Student: One aspartate on a strand of the target, a bacterial DUF2442 domain-containing protein, meets three arginines of an antibody Fv. Here are the sequences.

Target: MPKIKSVKPVDKRQLRVTFECGTEKLYDCSRLLTRPEFQLLKTPAFFNSVRVDPGGYGISWNDNVDISEYELWTNGKTVTAATSPGLSVSSSPIEF

Starting Fv: VH: EVKLVESEGGLVQPGSSMKFSCTASGFSLSLRDMAWVRQVPGKGLEWVANIYINGGSTDYLDSLKSRFIISRDNAKNILYLQMSSLKSEDTATYYCARARHGQGFWYWGQGTTLTVSS VL: DIVMTQSQKFMSTSVGDRVSVTCKASQNINKNLAWYQQKPGQSPKALIYSASYRLSGVPDRFTGSGSGTDFTLTINNVQSEDLAYFCQQAKSTPYTFGGGTKLEIK

The two are predicted to dock like this:
């Protein structure tokens, strides 16, 4: 499994995940919101506080609310840049 | 609050079978790597088995692989350890644990004691 | 298999002291090392993950350090409880634990 390099909240329910191999995935947290331990993600400040775990093995909001690199890799959608590989801060939605 | 509660232990004879369950609350078992770890009184800890998030693939201490089966019921949020052909060296306290990949076991049950004695 | 060695089985100390518990891996495990505390009659409690990171609620008097093969748990201001500490490599199966270090507190 590729290790996680960075995570960035995009929207109130999505995460842009960059792996150390260079692949980017867009992960939709919506399906997790039906589970009791993930209800806190509905709070924007909590959702936006996500961080990469040391070693890149997952991402966390607290000790109980986290997502593994396996889940992000397997169920994230690969992002393909439409034009330039340059940095896009506020809007980088990519659709085919 | 995360909680892990193992089923009652027991005293069994060599060659017997035993099944432990571990009831998880405060999190979804299906989204976590889970483990069994055992401790012989006065000795260190020994990892027994993992069951992984990725379709429920499993991994075992090689010496136990032929006799021990880890499994789970995601609907009931219960982890299991089926043990067969028990030997006196299987006498230990067995802990249910929640794993974090690359980071060890962050949550442990209270433990349940198996005694295998003739 | 990766063998984890805690060469000091017992350490005598007093309340308020600083002690260092060491752990050596038989091969490079990067920073994939966890530390556990165990009190008599209780299950292990995770203290440190990834060699140096404390779990939430763990006091900052516990400090983990090291990388590769040599690791240390430093305990400042030792408390009056009779406690044991175990290291564990989390790099690869079979996951393996050190034999433990028990503090004997006067």
């Amino acid at each position: 499994m590729p290790k996680i390099k960075s995570v960035k909240p995009v929207d109130k329910r999505q995460l842009r995940v960059t792996f150390e191999c260079g692949t980017e995935k867009l992960y939709d947290c919506s399906r997790l919101l039906t589970r009791p331990e993930f209800q806190l993600l509905k709070t924007p400040a909590f959702f936006n506080s996500v961080r990469v775990d040391p070693g890149g093995y997952g991402i966390s909001w607290n000790d109980n609310v986290d997502i593994s690199e396996y889940e992000l890799w397997t169920n994230g959608k690969t992002v393909t840049a439409a034009t330039s590989p340059g940095l896009s801060v506020s809007s980088s939605p990519i659709e085919f | 609050e995360v909680k892990l509660v193992e089923s009652e232990g027991g005293l069994v004879q060599p060659g017997s079978s035993m099944k432990f369950s571990c009831t998880a609350s405060g999190f979804s078992l299906s989204l976590r790597d889970m483990a069994w770890v055992r401790q012989v009184p006065g000795k260190g800890l020994e990892w027994v088995a993992n069951i992984y998030i990725n379709g429920g693939s499993t991994d075992y201490l090689d010496s136990l692989k032929s006799r021990f089966i880890i499994s789970r019921d995601n609907a009931k949020n219960i982890l299991y350890l089926q043990m067969s052909s028990l030997k006196s060296e299987d006498t230990a306290t067995y802990y249910c644990a929640r794993a974090r990949h690359g980071q060890g076991f962050w949550y442990w049950g209270q433990g349940t004691t198996l005694t295998v004695s003739s | 298999d990766i063998v984890m060695t805690q060469s000091q089985k017992f350490m005598s100390t007093s309340v308020g002291d600083r002690v260092s518990v060491t752990c050596k891996a038989s091969q490079n495990i990067n920073k994939n090392l966890a530390w556990y505390q165990q009190k008599p009659g209780q299950s292990p409690k995770a203290l440190i993950y990834s060699a140096s990171y404390r779990l939430s609620g763990v006091p900052d008097r516990f400090t983990g350090s090291g990388s590769g093969t040599d690791f240390t748990l430093t305990i400042n201001n030792v408390q009056s409880e009779d406690l044991a500490y175990f290291c564990q490599q989390a790099k690869s199966t079979p996951y393996t634990f050190g034999g433990g270090t028990k503090l004997e507190i006067k």

Tutor: That is target D66, and its partners are heavy-chain R32, R98 and R100, numbered sequentially along each chain. All structures and changes in binding here are computed, not measured. Each round makes substitutions in the template, meaning the best design so far.

Student: Round 1 pairs heavy-chain R32E with light-chain N32S. The arginine forms a salt bridge with target D66 and hydrogen-bonds to the N64 and D66 backbone; the asparagine hydrogen-bonds to target Y57. Does the pair weaken or strengthen binding?

Tutor: It weakens predicted binding greatly, and no reliable pose emerges. Glutamate probably repels target D66, though the two substitutions cannot be separated.

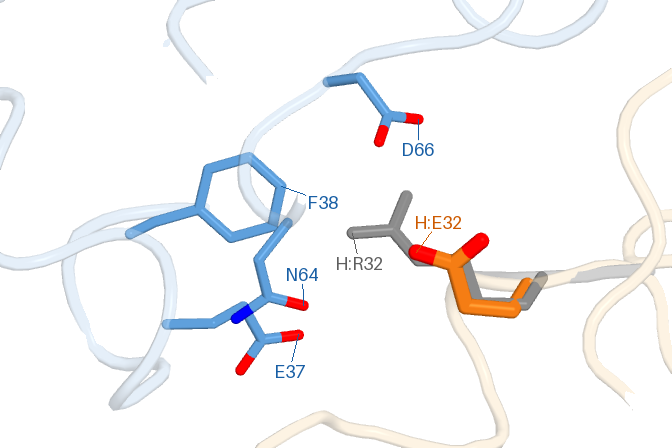
Heavy-chain R32E is overlaid on the template's pose, old side chain gray and new orange, with target E37, F38, N64 and D66 in blue. The close-ups each come from a single predicted structure, whose polar contacts are dashed; the text goes by what most predictions agree on, which may be fewer bonds.

Student: Heavy-chain I53 rests against target Y70, and light-chain S56 hydrogen-bonds to target D63. Would I53M with S56Y disrupt binding?

Tutor: Yes, severely, in the prediction. The Fv finds no convincing placement, so contacts cannot tell us which substitution is responsible.

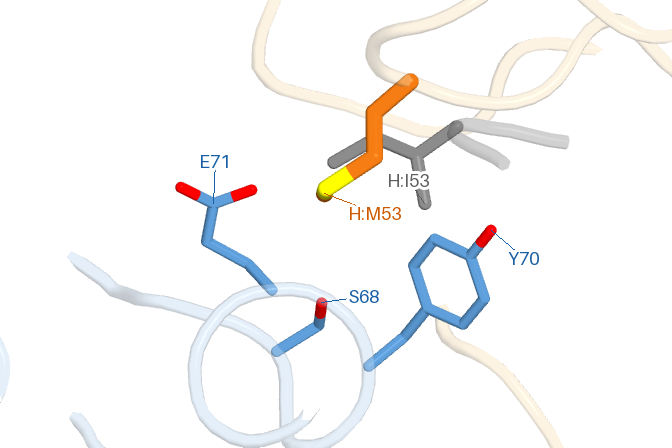
Heavy-chain I53M appears with target S68, Y70 and E71.

Student: Heavy-chain R100, in CDR-H3, forms salt bridges with target D53 and D66 and hydrogen-bonds to S60. Is the effect of R100L on affinity positive, negative or null?

Tutor: The computed effect is strongly negative, with no dependable pose. Leucine offers neither charge nor side-chain hydrogen bonds, which probably leaves this acidic patch poorly compensated.

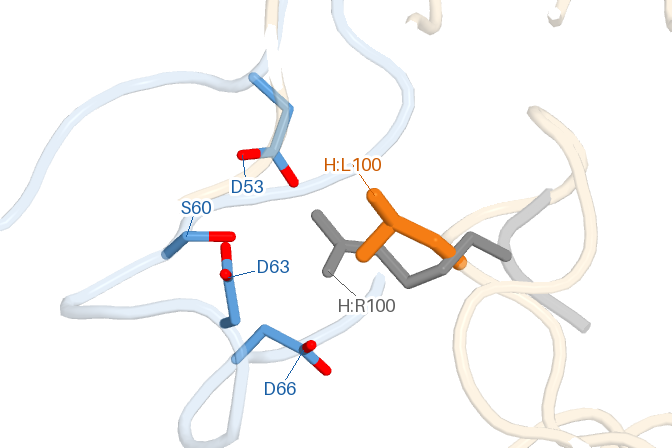
Heavy-chain R100L is shown with target D53, S60, D63 and D66.

Student: Light-chain N32, in CDR-L1, touches and hydrogen-bonds to target Y57. Is N32Y worse at binding than the template?

Tutor: No, it is predicted to be about equivalent. Tyrosine keeps the packing without the hydrogen bond, suggesting that bond is dispensable. Heavy-chain R32 also loses its bridge to target D66, and heavy-chain Q103 its bond to target P54, at no evident net cost. The template stays.

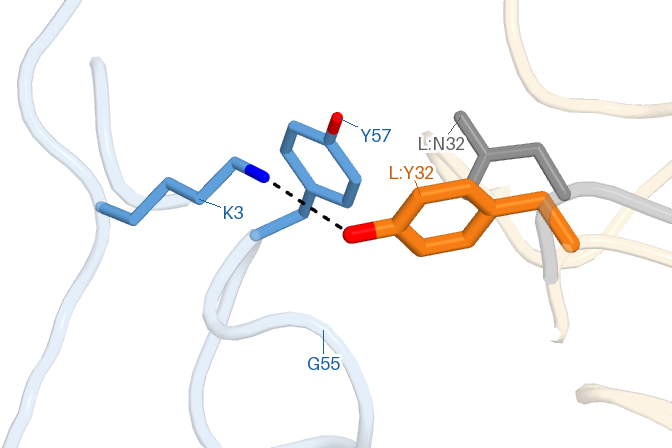
Light-chain N32Y appears with target K3, G55 and Y57.

Student: Round 5 combines heavy-chain N54M and R100N. N54 lies against target Y70, while R100 bridges target D53 and D66. Is affinity left intact?

Tutor: No, predicted affinity drops sharply, and the pose is uncertain. Losing the arginine's charge could suffice, given round 3, but N54M may contribute.

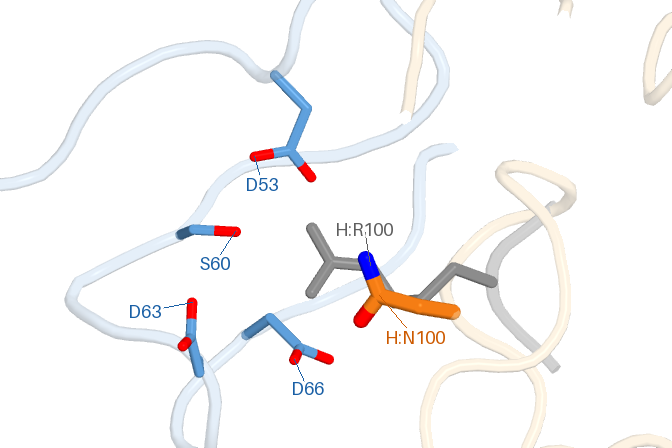
Heavy-chain R100N is drawn with target D53, S60, D63 and D66.

Student: Light-chain S56, in CDR-L2, bonds to target D63 through both backbone and side chain. Is binding diminished with S56D?

Tutor: No, modelled binding is essentially undiminished. Aspartate brings a like charge near target D63, but keeps the backbone bond, packs there and bonds to that residue's backbone. These effects may cancel, and the template keeps serine.

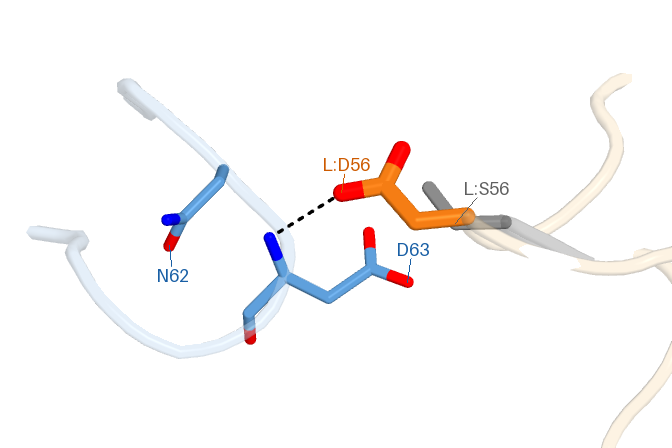
Light-chain S56D appears with target N62 and D63.

Student: Does heavy-chain N54V, replacing the CDR-H2 asparagine against target Y70, weaken or strengthen binding?

Tutor: It weakens predicted binding. Without a trustworthy pose, the contacts offer no explanation; perhaps valine's branching close to the backbone suits this loop poorly.

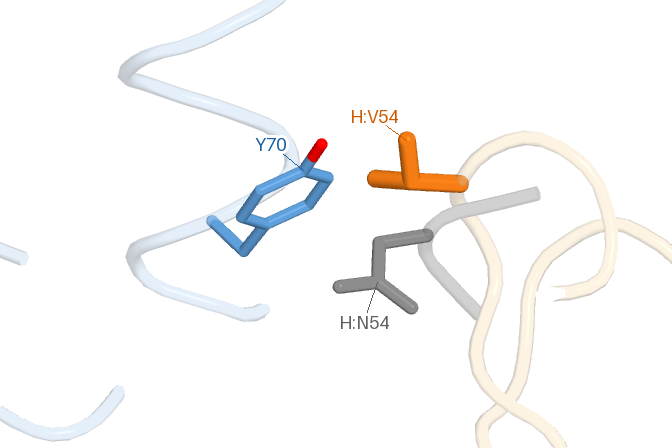
Heavy-chain N54V is shown with target Y70.

Student: Heavy-chain H101, in CDR-H3, touches target Y57 and E69 and hydrogen-bonds to the latter. Would H101K disrupt binding?

Tutor: No, it enhances predicted binding, and the variant becomes the template. Lysine still touches target Y57 and forms a salt bridge with E69, while heavy-chain Y107 gains packing against target D63. A flexible, positive side chain plausibly suits this acidic surface.

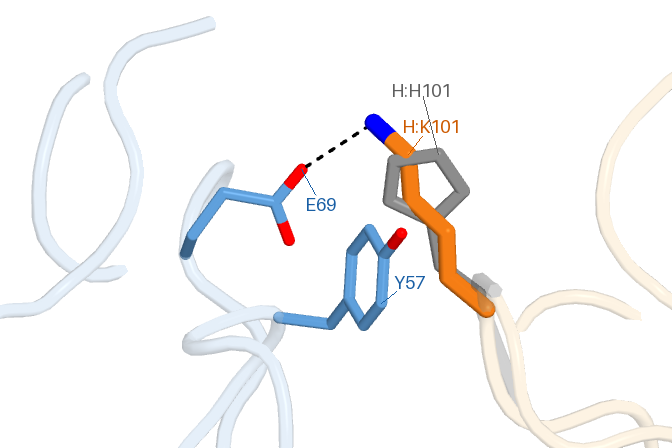
Heavy-chain H101K appears with target Y57 and E69.

Student: Round 9 makes heavy-chain I53E, where the CDR-H2 isoleucine leans on target Y70. Is the effect positive, negative or null?

Tutor: Strongly positive in the prediction, so it joins the template. Glutamate keeps the packing on target Y70 and adds a hydrogen bond to S68, which may outweigh the like charge of nearby E71. Heavy-chain L31 now reaches target E71, and heavy-chain S28 loses a bond to target E37. Heavy-chain K101 trades its bridge to target E69 for packing against S68.

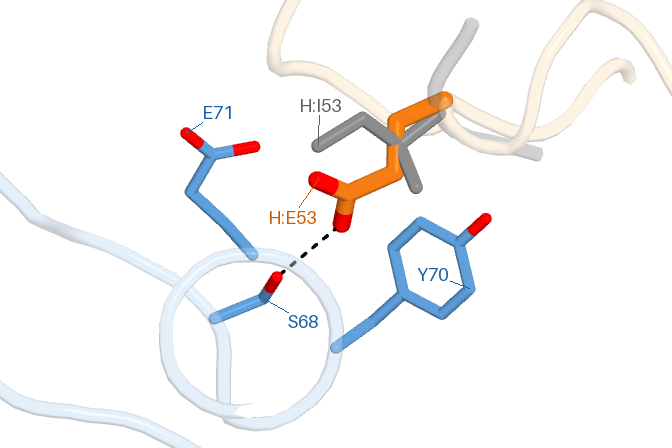
Heavy-chain I53E is drawn with target S68, Y70 and E71.

Student: Heavy-chain G102, in CDR-H3, only grazes target Y57. Is G102N worse at binding than the template?

Tutor: No, computed binding is about the same, and the template is unchanged. Asparagine packs against target Y57, but light-chain N32 loses its hydrogen bond to that tyrosine, possibly an even exchange.

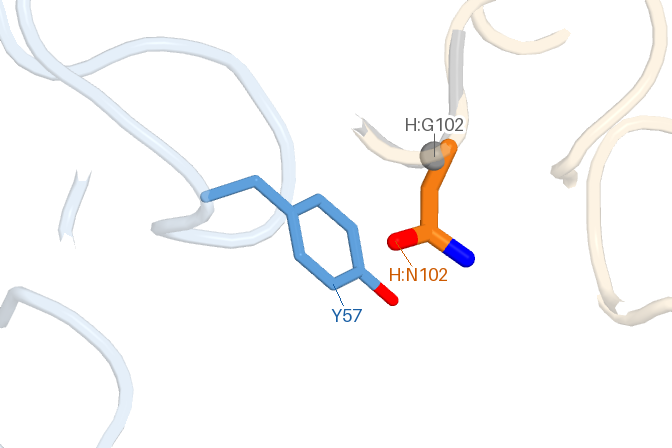
Heavy-chain G102N appears with target Y57.

Student: Heavy-chain R32, in CDR-H1, now bridges target E37 and D66 and bonds to the target backbone. Does R32N leave affinity intact?

Tutor: No, expected affinity falls steeply. Asparagine scarcely reaches target D66, and neighbouring contacts shift: heavy-chain S28 gains hydrogen bonds, while heavy-chain G26 and R98 each lose one to target N64. Arginine's length and charge both seem to matter.

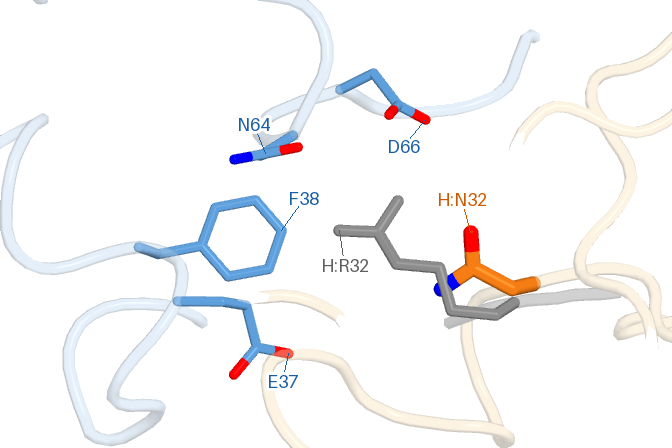
Heavy-chain R32N is shown with target E37, F38, N64 and D66.

Student: Round 12 pairs heavy-chain G102A and W106F in CDR-H3. The glycine brushes target Y57, and the tryptophan rests on target D63. Is binding diminished?

Tutor: No, predicted binding is enhanced, and both enter the template. Alanine packs against target Y57, and phenylalanine stays on D63. Heavy-chain R98 and R100 gain contacts along target N62 to N64, although heavy-chain G26, Q103 and Y107 lose hydrogen bonds. The loop may seat better, but neither substitution can take the credit alone.

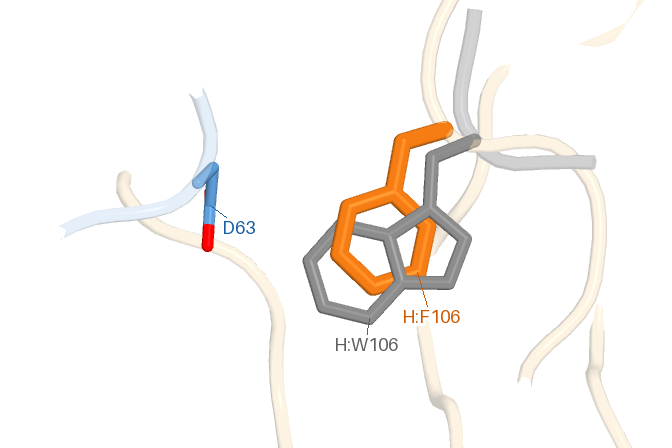
Heavy-chain W106F appears with target D63.

Student: Heavy-chain R32 pairs with target E37 and D66, and light-chain L55, in CDR-L2, touches target D63. Does R32G with L55M weaken or strengthen binding?

Tutor: It greatly weakens modelled binding. Glycine makes no lasting contact with the target, whereas methionine keeps leucine's. The missing arginine is the likelier cause, in line with round 11.

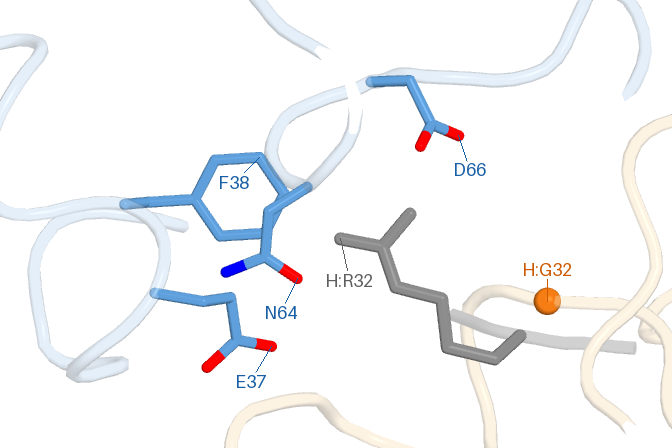
Heavy-chain R32G is drawn with target E37, F38, N64 and D66.

Student: Heavy-chain N54 touches target Y70, and the backbone of light-chain S56 bonds to target D63. Would N54G with S56G disrupt binding?

Tutor: No, predicted binding looks undisturbed, and the template stands. Heavy-chain G54 hardly meets target Y70, while light-chain G56 preserves the backbone bond. Neither side chain seems essential, so valine's earlier cost may reflect its shape more than the loss of asparagine.

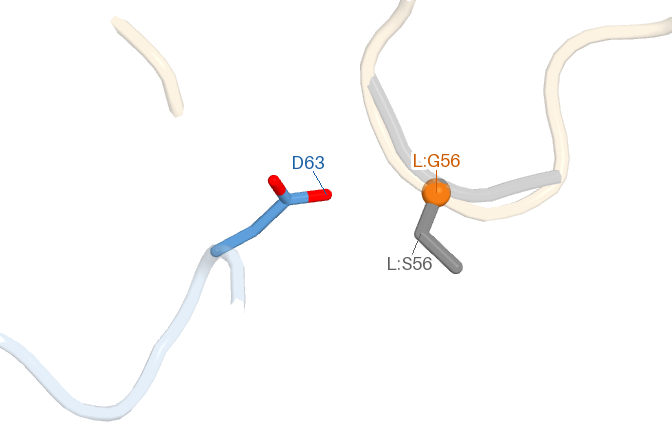
Light-chain S56G appears with target D63.

Student: Heavy-chain R98, in CDR-H3, bridges target D66 and holds N64 through packing and hydrogen bonds. Is the effect of R98I positive, negative or null?

Tutor: It is predicted to be strongly negative. Isoleucine has no stable target contact; among other shifts, heavy-chain V2 leaves target N64 and heavy-chain R32 loses its bridge to target E37. A short hydrocarbon presumably cannot sustain this polar network.

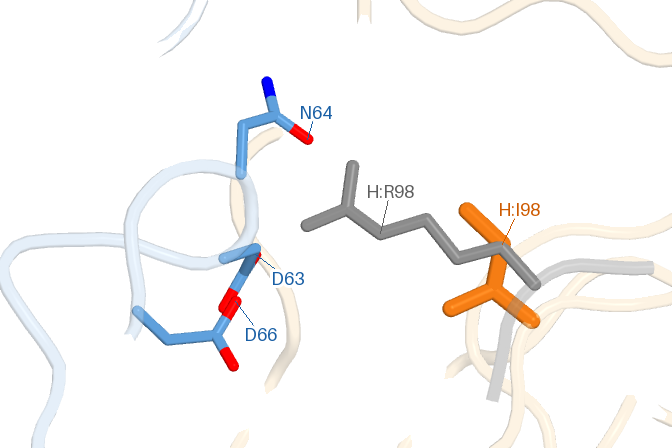
Heavy-chain R98I is shown with target D63, N64 and D66.

Student: Heavy-chain Y107, in CDR-H3, lies against target D63 and N64 and bonds to the latter's backbone. Is Y107W worse at binding than the template?

Tutor: No, it is computed to be roughly equivalent, so tyrosine stays. Tryptophan covers both residues without the hydrogen bond, and heavy-chain F106 loses contact with target D63. Aromatic packing may be enough here.

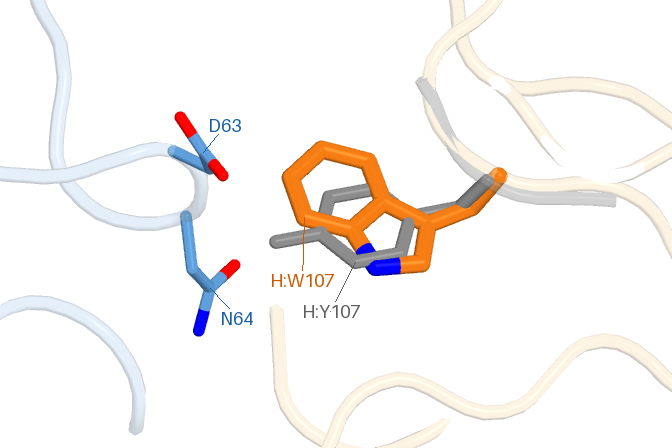
Heavy-chain Y107W appears with target D63 and N64.

Student: Which design is best overall?

Tutor: The template from round 12, carrying heavy-chain I53E, H101K, G102A and W106F. It is predicted to bind far better than the starting Fv, with a confidently modelled interface.

Final Fv: VH: EVKLVESEGGLVQPGSSMKFSCTASGFSLSLRDMAWVRQVPGKGLEWVANIYENGGSTDYLDSLKSRFIISRDNAKNILYLQMSSLKSEDTATYYCARARKAQGFFYWGQGTTLTVSS VL: DIVMTQSQKFMSTSVGDRVSVTCKASQNINKNLAWYQQKPGQSPKALIYSASYRLSGVPDRFTGSGSGTDFTLTINNVQSEDLAYFCQQAKSTPYTFGGGTKLEIK

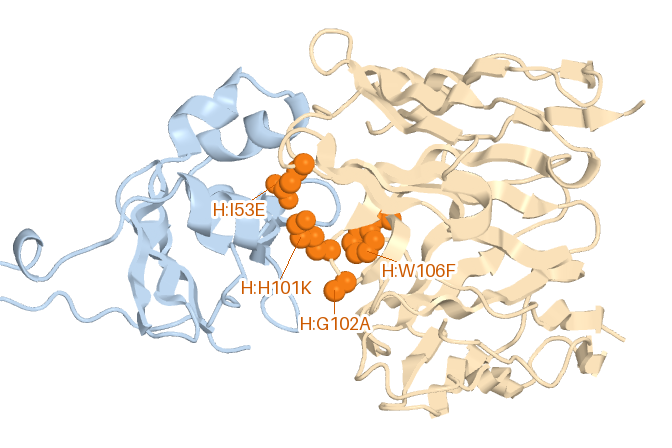
The final complex shows the target in pale blue and the Fv in pale orange, with substituted side chains as orange spheres.

Student: What does this target want from a binder?

Tutor: The predictions favor long, positive side chains around target D66. Heavy-chain R32, R98 and R100 converge there while also reaching target E37, N64 and D53, respectively. Every variant that replaces one fares far worse.

Around that core, they favor glutamate at heavy-chain 53, bonding to target S68 while touching Y70, and lysine at heavy-chain 101, though its salt bridge does not persist. Alanine at heavy-chain 102 and phenylalanine at 106 are favored as a pair, against target Y57 and D63. The glutamate suggests that local hydrogen bonding can matter more than a simple charge rule.

Light-chain 32 and 56 and heavy-chain 107 tolerate some changes without predicted gain. Avoid valine at heavy-chain 54, heavy-chain I53M combined with light-chain S56Y, and above all shorter neutral or acidic replacements for the three arginines.